# Editing a nanobody against a WapI family immunity protein

The target is a WapI family immunity protein from Pseudomonadota, or possibly one domain of it: MPSFSLGSSETEKVAVTVRNYERAATGDYHDDNWLSVRVEVSAGAFSGKFDAAFLTEDFVGFREQLGALYDSLKGEANFATLEEQLSIRVVGDGRGGLTVTGEAIDQPSIGNKLAFAFAFDQTSLAPVLRELDEITSSFPIRGA

The starting binder is a 112-residue nanobody: EVQLVESGGGLVQAGGSLRLSCVASGITVSTNFLAWYRQPPGNERDWVATIYKDSTFYADSVKGRFTVSRDNAKNTLYLQMNSLEPEDTATYYCWDNFRNIWGQGTLVTVSS

A model of the two together, with the target as the first chain:
């Protein structure tokens, strides 16, 4: 099961593992592109894991944005989800330092929130980009 | 600050046309996944159309009648709606994947 992980340590990381498409293809873009995922967050003394559903486009968009940030060292990349269960914002300082901030909610709308923040190094993005490439190649956008 | 502002909704007779606009500020429309959703009265919000780079995707109920497009110079997303039916009556929202931002909506009423 392919996954991506952003982390500076075992106690400061966010990881998303993709299990499968939520349902068999029907020919409808929106219905056909939900992915079953596991989210894991470690934020110092706090940690959590939960199941969610994210869209293929969330990973494609994040890969594109993170790639641009990797190349330019400046700007931001966002992993944002329709049901708001996970948000990740990566901001570059222009010199190879990255700040990762985000929020995870264990159930849509009514869940408990875990906010996280940590530093990350631009050179550590290369493995993340390869992980995202594996996700997007294994689970491409369907129903075009 | 990031905002999406829809406009162009109104009352139209069945078979008519409308063009909705969604003006973005604080983000760029050129490379993000952008979409239109609609919420019929008393119902949940339904997906209508998505645009990403040169690709467009449509719900079956609107294929051939609706066209999503964008103008990068104006930072604006459009929805051209033709051959409108009473079932198209809804509040239409634009949406941006980059930060999961919604507009306030614009009401479209299609009379029979």

All structures and binding effects here come from computation, and none has been measured in a lab. Numbering runs sequentially along each chain and follows no antibody scheme.

The nanobody sits against an acidic helix and nearby strand and loop residues. From its first binding loop, CDR1, Phe33 rests on target Glu57, Val60, Gly61 and Ile141. In CDR2, Lys53 forms a salt bridge with target Glu64, while Thr50 and Phe57 meet target Tyr29. CDR3 reaches from the helix to the strand, and framework aromatics cover target Tyr29, His30 and Leu82.

## Round 1: p.Phe98Gly

What happens when this CDR3 position loses its side chain?

Result: The edit is predicted to boost binding and is carried forward. Binder Phe98 lies against target Gln65, Glu76 and Asn78, whereas glycine only grazes that area. Meanwhile, binder Asn97 settles against target Glu57, and binder Arg99 no longer sits near the like charge of target Arg89. Removing the ring may let the loop seat more comfortably.

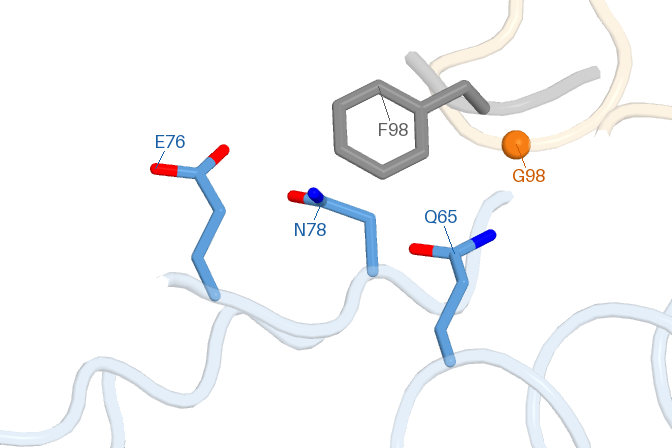
The p.Phe98Gly site, with the old side chain in gray, the new residue in orange, and target Gln65, Glu76 and Asn78 in blue. Here and below, any dashes link polar atoms that lie close in one sampled model; the discussion ignores those that don't recur across predictions.

## Round 2: p.Asn97Gln + p.Gly98Phe

How does CDR3 fare with a longer amide and the ring restored?

Result: The predicted effect is negative, so neither edit stays. Binder Gln97 keeps the hydrogen bond to target Asp58 and adds one to the Ala80 backbone. Binder Phe98 leans on target Gly61 and Gln65, while binder Phe33 loses touch with Gly61. The ring may crowd its neighbors, though the edits cannot be judged separately.

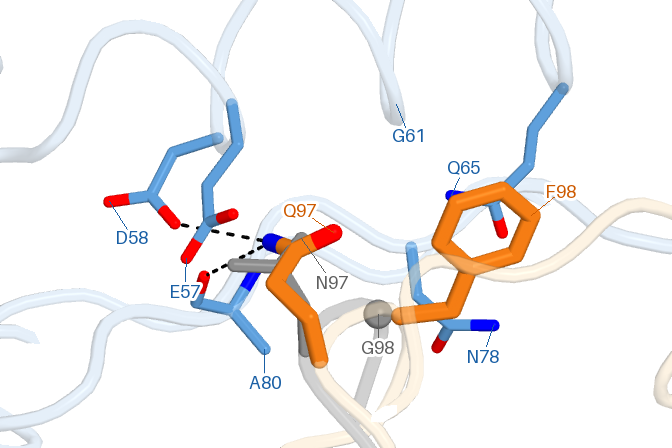
The p.Asn97Gln + p.Gly98Phe edits among target Asp58, Gly61, Gln65 and Ala80.

## Round 3: p.Tyr52Asn

What does trading a CDR2 aromatic for a small amide do?

Result: It is predicted to diminish binding sharply. In the best design so far, binder Tyr52 touches target Val60 and hydrogen-bonds to Glu64. Asparagine makes no lasting contact, probably because it is too short to reach.

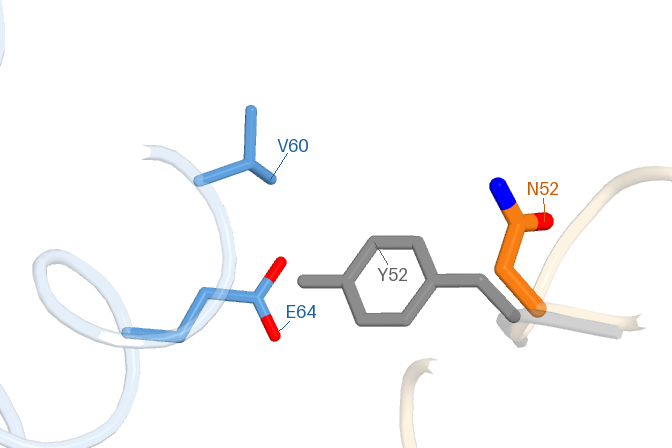
The p.Tyr52Asn edit beside target Val60 and Glu64.

## Round 4: p.Phe33Met + p.Lys53Arg + p.Trp95Val

What if all three binding loops change together?

Result: The predicted effect is strongly negative. No reliable bound arrangement emerges, so the new contacts are unknown. The edits remove the binder's Phe33 ring from the target helix and its Trp95 ring from target Leu82, and alter the salt-bridge partner of target Glu64. Any of these could contribute.

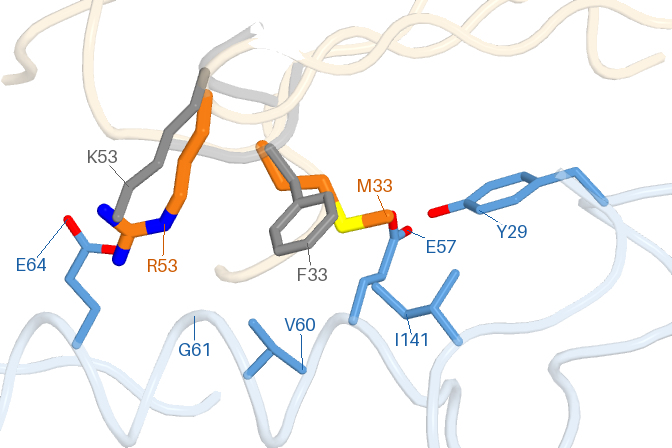
The p.Phe33Met + p.Lys53Arg edits laid onto the earlier design's pose, near target Glu57, Val60, Glu64 and Ile141.

## Round 5: p.Phe33Ile + p.Ser55Asn + p.Asn97Ala

How do a branched CDR1 residue, a CDR2 amide and a CDR3 alanine combine?

Result: Predicted binding falls steeply, and the nanobody cannot be placed with confidence. Binder Ser55 has no stable contact to lose. Likelier causes are the missing ring at binder position 33 and alanine's inability to replace the side-chain hydrogen bond to target Asp58.

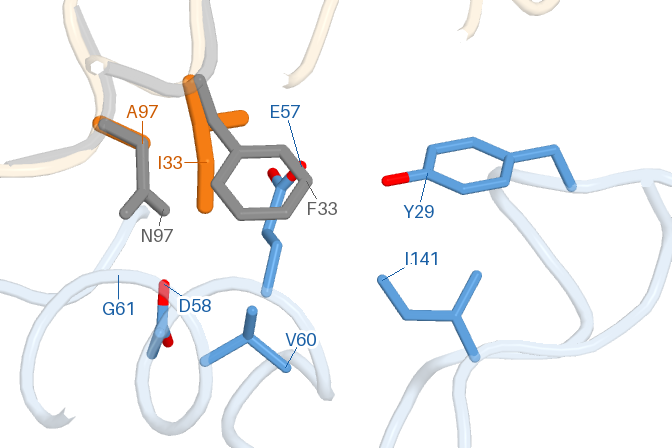
The p.Phe33Ile + p.Asn97Ala edits overlaid on the earlier pose, with target Glu57, Asp58, Val60 and Ile141.

## Round 6: p.Phe33Val + p.Arg99Ser

What comes of shortening side chains in CDR1 and CDR3?

Result: The pair is predicted to diminish binding greatly, leaving the bound structure uncertain. Valine offers the target helix less surface than binder Phe33, and serine cannot reproduce the salt bridge from binder Arg99 to target Glu76. Either loss, or both, may be responsible.

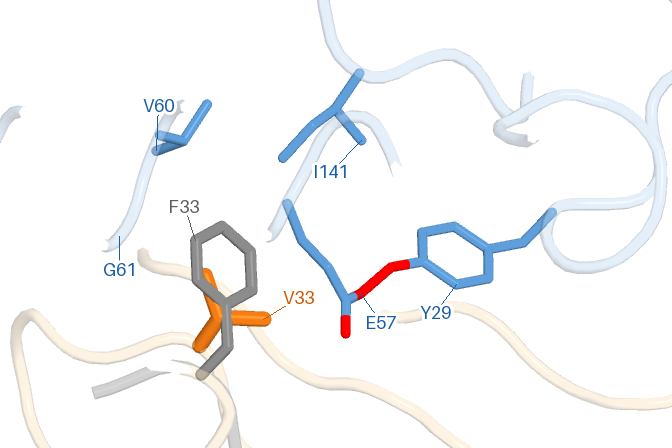
The p.Phe33Val edit with target Glu57, Val60, Gly61 and Ile141.

## Round 7: p.Thr28Asp

What does a negative charge in CDR1 do?

Result: Predicted binding is essentially unchanged, and the edit is not kept. Neither threonine nor aspartate at binder position 28 makes steady contact with the target, which probably explains the indifference.

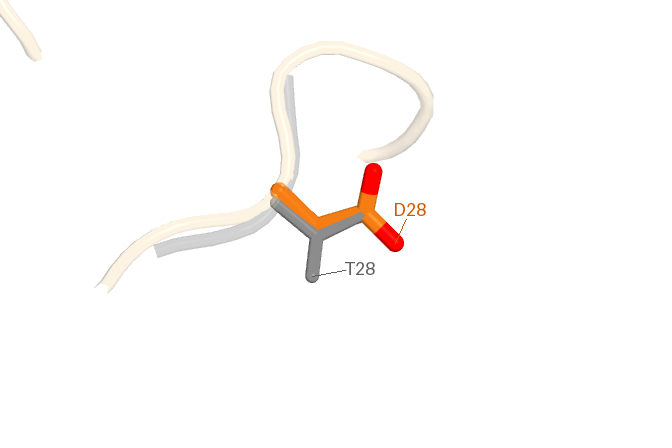
The p.Thr28Asp edit, with no target residue near enough to draw.

## Round 8: p.Thr50Trp

How does the design respond to a large aromatic at this CDR2 position?

Result: The edit has a strongly negative predicted effect. Binder Thr50 fits against target Tyr29, while the tryptophan variant yields no trustworthy complex. The space may be too tight for a double ring.

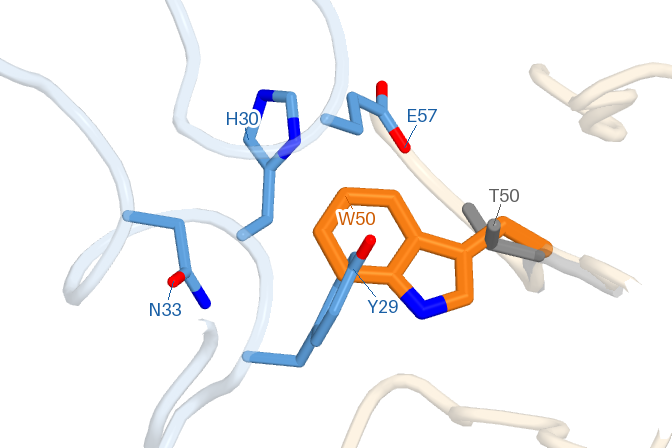
The p.Thr50Trp edit placed on the earlier pose, beside target Tyr29, His30, Asn33 and Glu57.

## Round 9: p.Thr31Arg

What does a positive charge in CDR1 do?

Result: The predicted effect is about neutral, so threonine stays. Binder Thr31 only brushes target Glu64. Arginine could in principle pair with that acid, but it finds no consistent partner on the target.

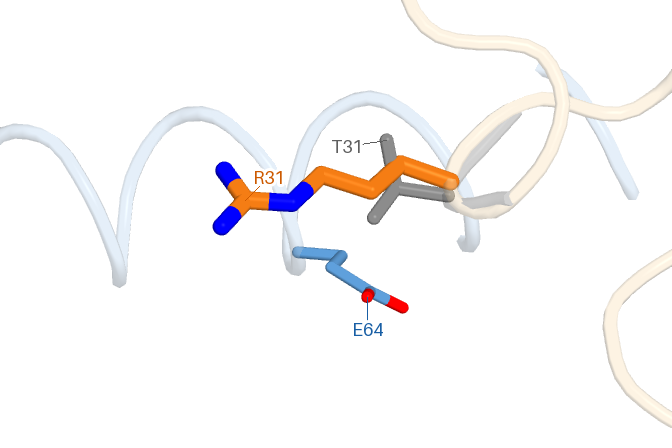
The p.Thr31Arg edit near target Glu64.

## Round 10: p.Phe33Trp

What if the CDR1 aromatic grows?

Result: Tryptophan is predicted to diminish binding severely, and no dependable pose is found. Binder Phe33 nestles among target Glu57, Val60, Gly61 and Ile141. A glycine in a helix can leave a shallow hollow, and this one may accommodate phenylalanine but not a wider ring.

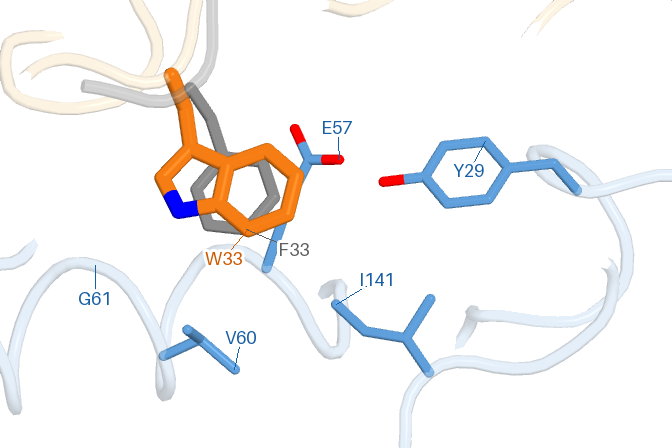
The p.Phe33Trp edit among target Glu57, Val60, Gly61 and Ile141.

## Round 11: p.Thr28Asp + p.Gly98Asn

How does the CDR1 aspartate fare alongside a new CDR3 amide?

Result: Together they are predicted to boost binding, and both join the best design so far. Binder Asn98 rests against target Gln65, which glycine only skims. Binder Asp28 still has no steady contact and is neutral alone in round 7, so the gain probably comes from position 98.

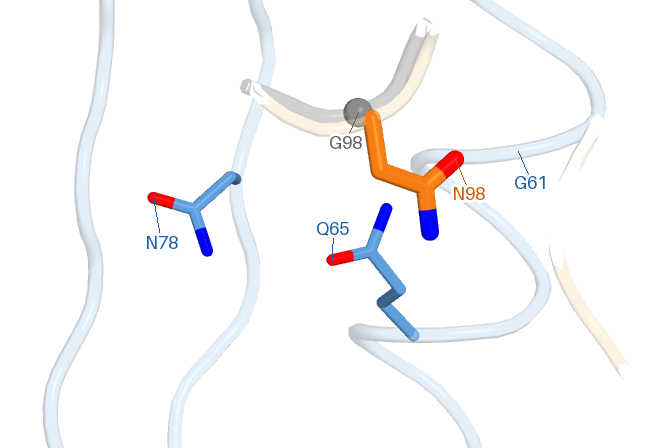
The p.Gly98Asn edit with target Gly61, Gln65 and Asn78.

## Round 12: p.Phe33Ile + p.Phe57Tyr

What happens when phenylalanines in CDR1 and CDR2 are both replaced?

Result: The predicted effect is large and negative. Binder Ile33 still meets target Glu57 and Val60 but loses Gly61 and Ile141. Binder Tyr57 keeps the contacts with target Tyr29 and Ala144. That points toward position 33, although this round does not isolate it.

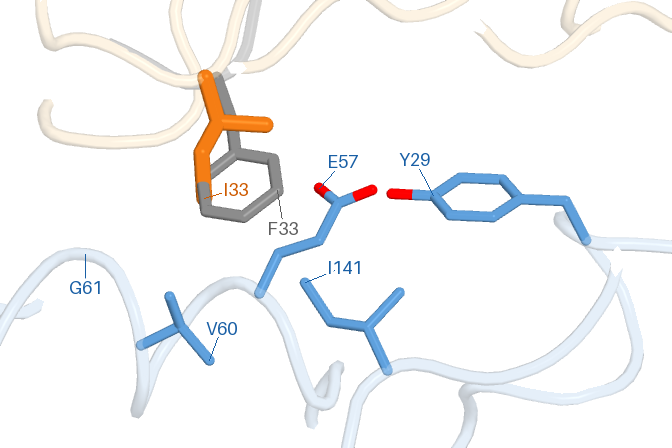
The p.Phe33Ile edit shown with target Glu57, Val60, Gly61 and Ile141.

## Round 13: p.Tyr52His + p.Phe57Trp + p.Asn98Ala

What follows from swapping two CDR2 rings and trimming a CDR3 side chain?

Result: The predicted effect is positive, and all three edits are carried forward. Binder His52 gives up contact with target Val60 but keeps the hydrogen bond to Glu64, which asparagine loses in round 3. Binder Trp57 covers target Tyr29 and Ala144, as phenylalanine does. Binder Ala98 exchanges contact with target Gln65 for a backbone-to-backbone hydrogen bond with Ala80. That bond may secure CDR3 against the strand, but no single edit can claim the gain.

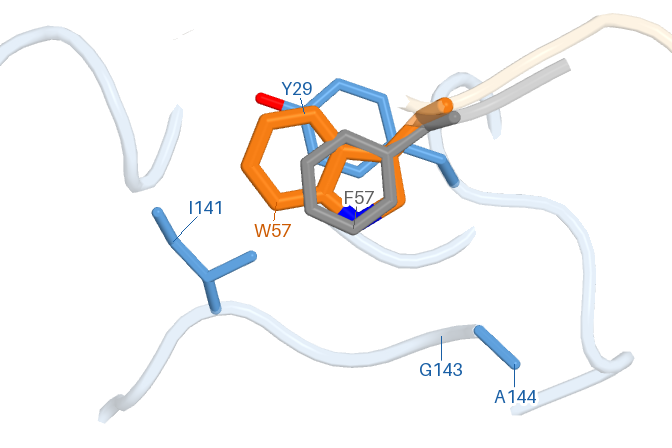
The p.Phe57Trp edit beside target Tyr29, Ile141, Gly143 and Ala144.

## Round 14: p.Asn100Tyr

What does an aromatic do late in CDR3?

Result: It is predicted to diminish binding markedly. Binder Tyr100 spreads over target Ala80, Thr81, Leu82 and Glu84, hydrogen-bonding to Glu84 and the Leu82 backbone. However, asparagine's bond to the target Thr81 backbone disappears, and binder Asn97 and Arg99 lose their packing against target Glu57 and Asn78, respectively. The new contacts may come at the expense of the loop's overall fit.

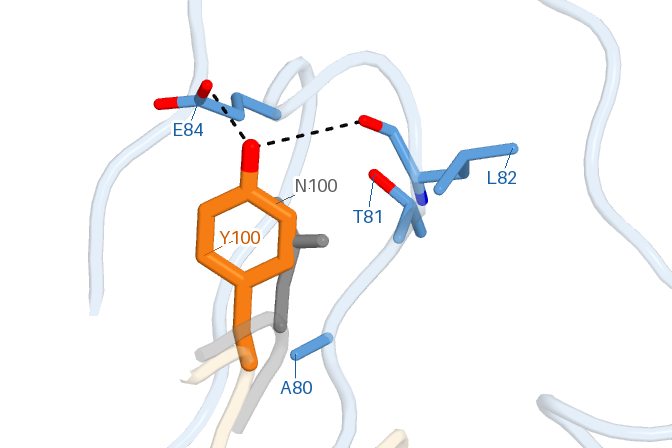
The p.Asn100Tyr edit against target Ala80, Thr81, Leu82 and Glu84.

## Round 15: p.Phe33Leu

How does leucine compare with phenylalanine in CDR1?

Result: Binding is predicted to drop substantially. The variant has no convincing bound structure from which to read new contacts. Leucine is hydrophobic too, which suggests that the patch around target Val60, Gly61 and Ile141 also needs phenylalanine's size and flat shape.

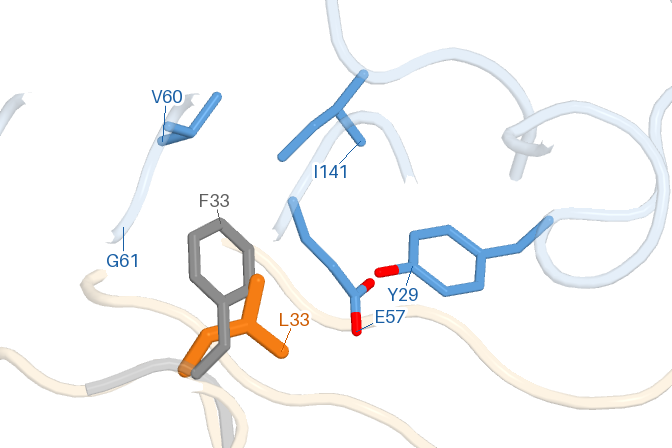
The p.Phe33Leu edit near target Glu57, Val60, Gly61 and Ile141.

## Round 16: p.Asn100Val

What if a compact hydrophobic residue replaces this CDR3 amide?

Result: The predicted effect is negative, and asparagine stays. Binder Val100 touches target Ala80, Thr81 and Glu84, but its side chain cannot hydrogen-bond. Like tyrosine, it loses the bond to the target Thr81 backbone, a plausible shared cause.

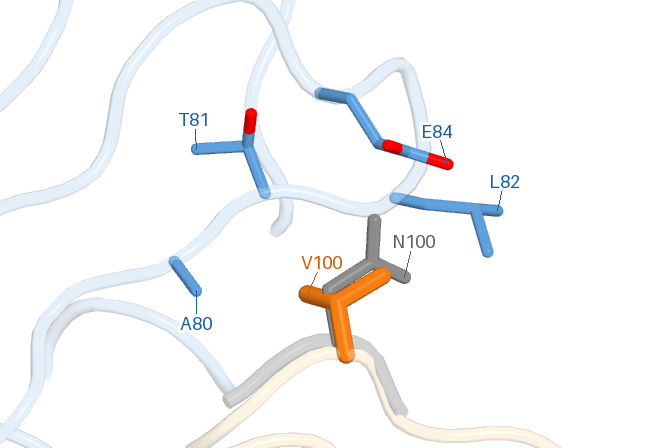
The p.Asn100Val edit beside target Ala80, Thr81, Leu82 and Glu84.

## The final design: p.Thr28Asp + p.Tyr52His + p.Phe57Trp + p.Phe98Ala

The best design overall comes from round 13: EVQLVESGGGLVQAGGSLRLSCVASGIDVSTNFLAWYRQPPGNERDWVATIHKDSTWYADSVKGRFTVSRDNAKNTLYLQMNSLEPEDTATYYCWDNARNIWGQGTLVTVSS

It is predicted to bind far better than the starting nanobody, and its interface is modelled with confidence.

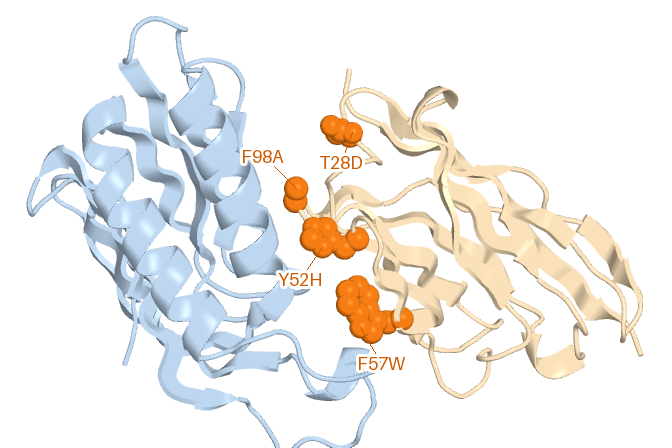
The final complex, with the target in pale blue, the binder in pale orange and the side chains that differ from the start as orange spheres.

## What this target wants from a binder

The predictions most clearly favor phenylalanine at binder position 33, lying across the target helix and Ile141. Leucine and tryptophan each fare much worse, as does every combination that replaces it.

Along the target strand, they favor a small residue at binder position 98, with alanine in the best combination. Around it, binder Asn97 hydrogen-bonds to target Glu57 and Asp58, and binder Arg99 pairs with target Glu76, though neither is tested alone. Binder Asn100, bonded to the target Thr81 backbone, is preferred over replacements that touch more of the target.

In CDR2, the favored design reaches target Glu64 with a hydrogen-bonding ring at binder position 52 and a lysine at 53. It meets target Tyr29 with a compact threonine at binder position 50 and an aromatic at 57. Binder Tyr37, Trp47, Trp95 and Trp102 complete the aromatic cover over target Tyr29, His30 and Leu82.

The charges tried at binder positions 28 and 31 make little predicted difference. The changes to avoid are large rings at binder positions 50, 98 and 100, a side chain too short at 52, and any loss of Phe33.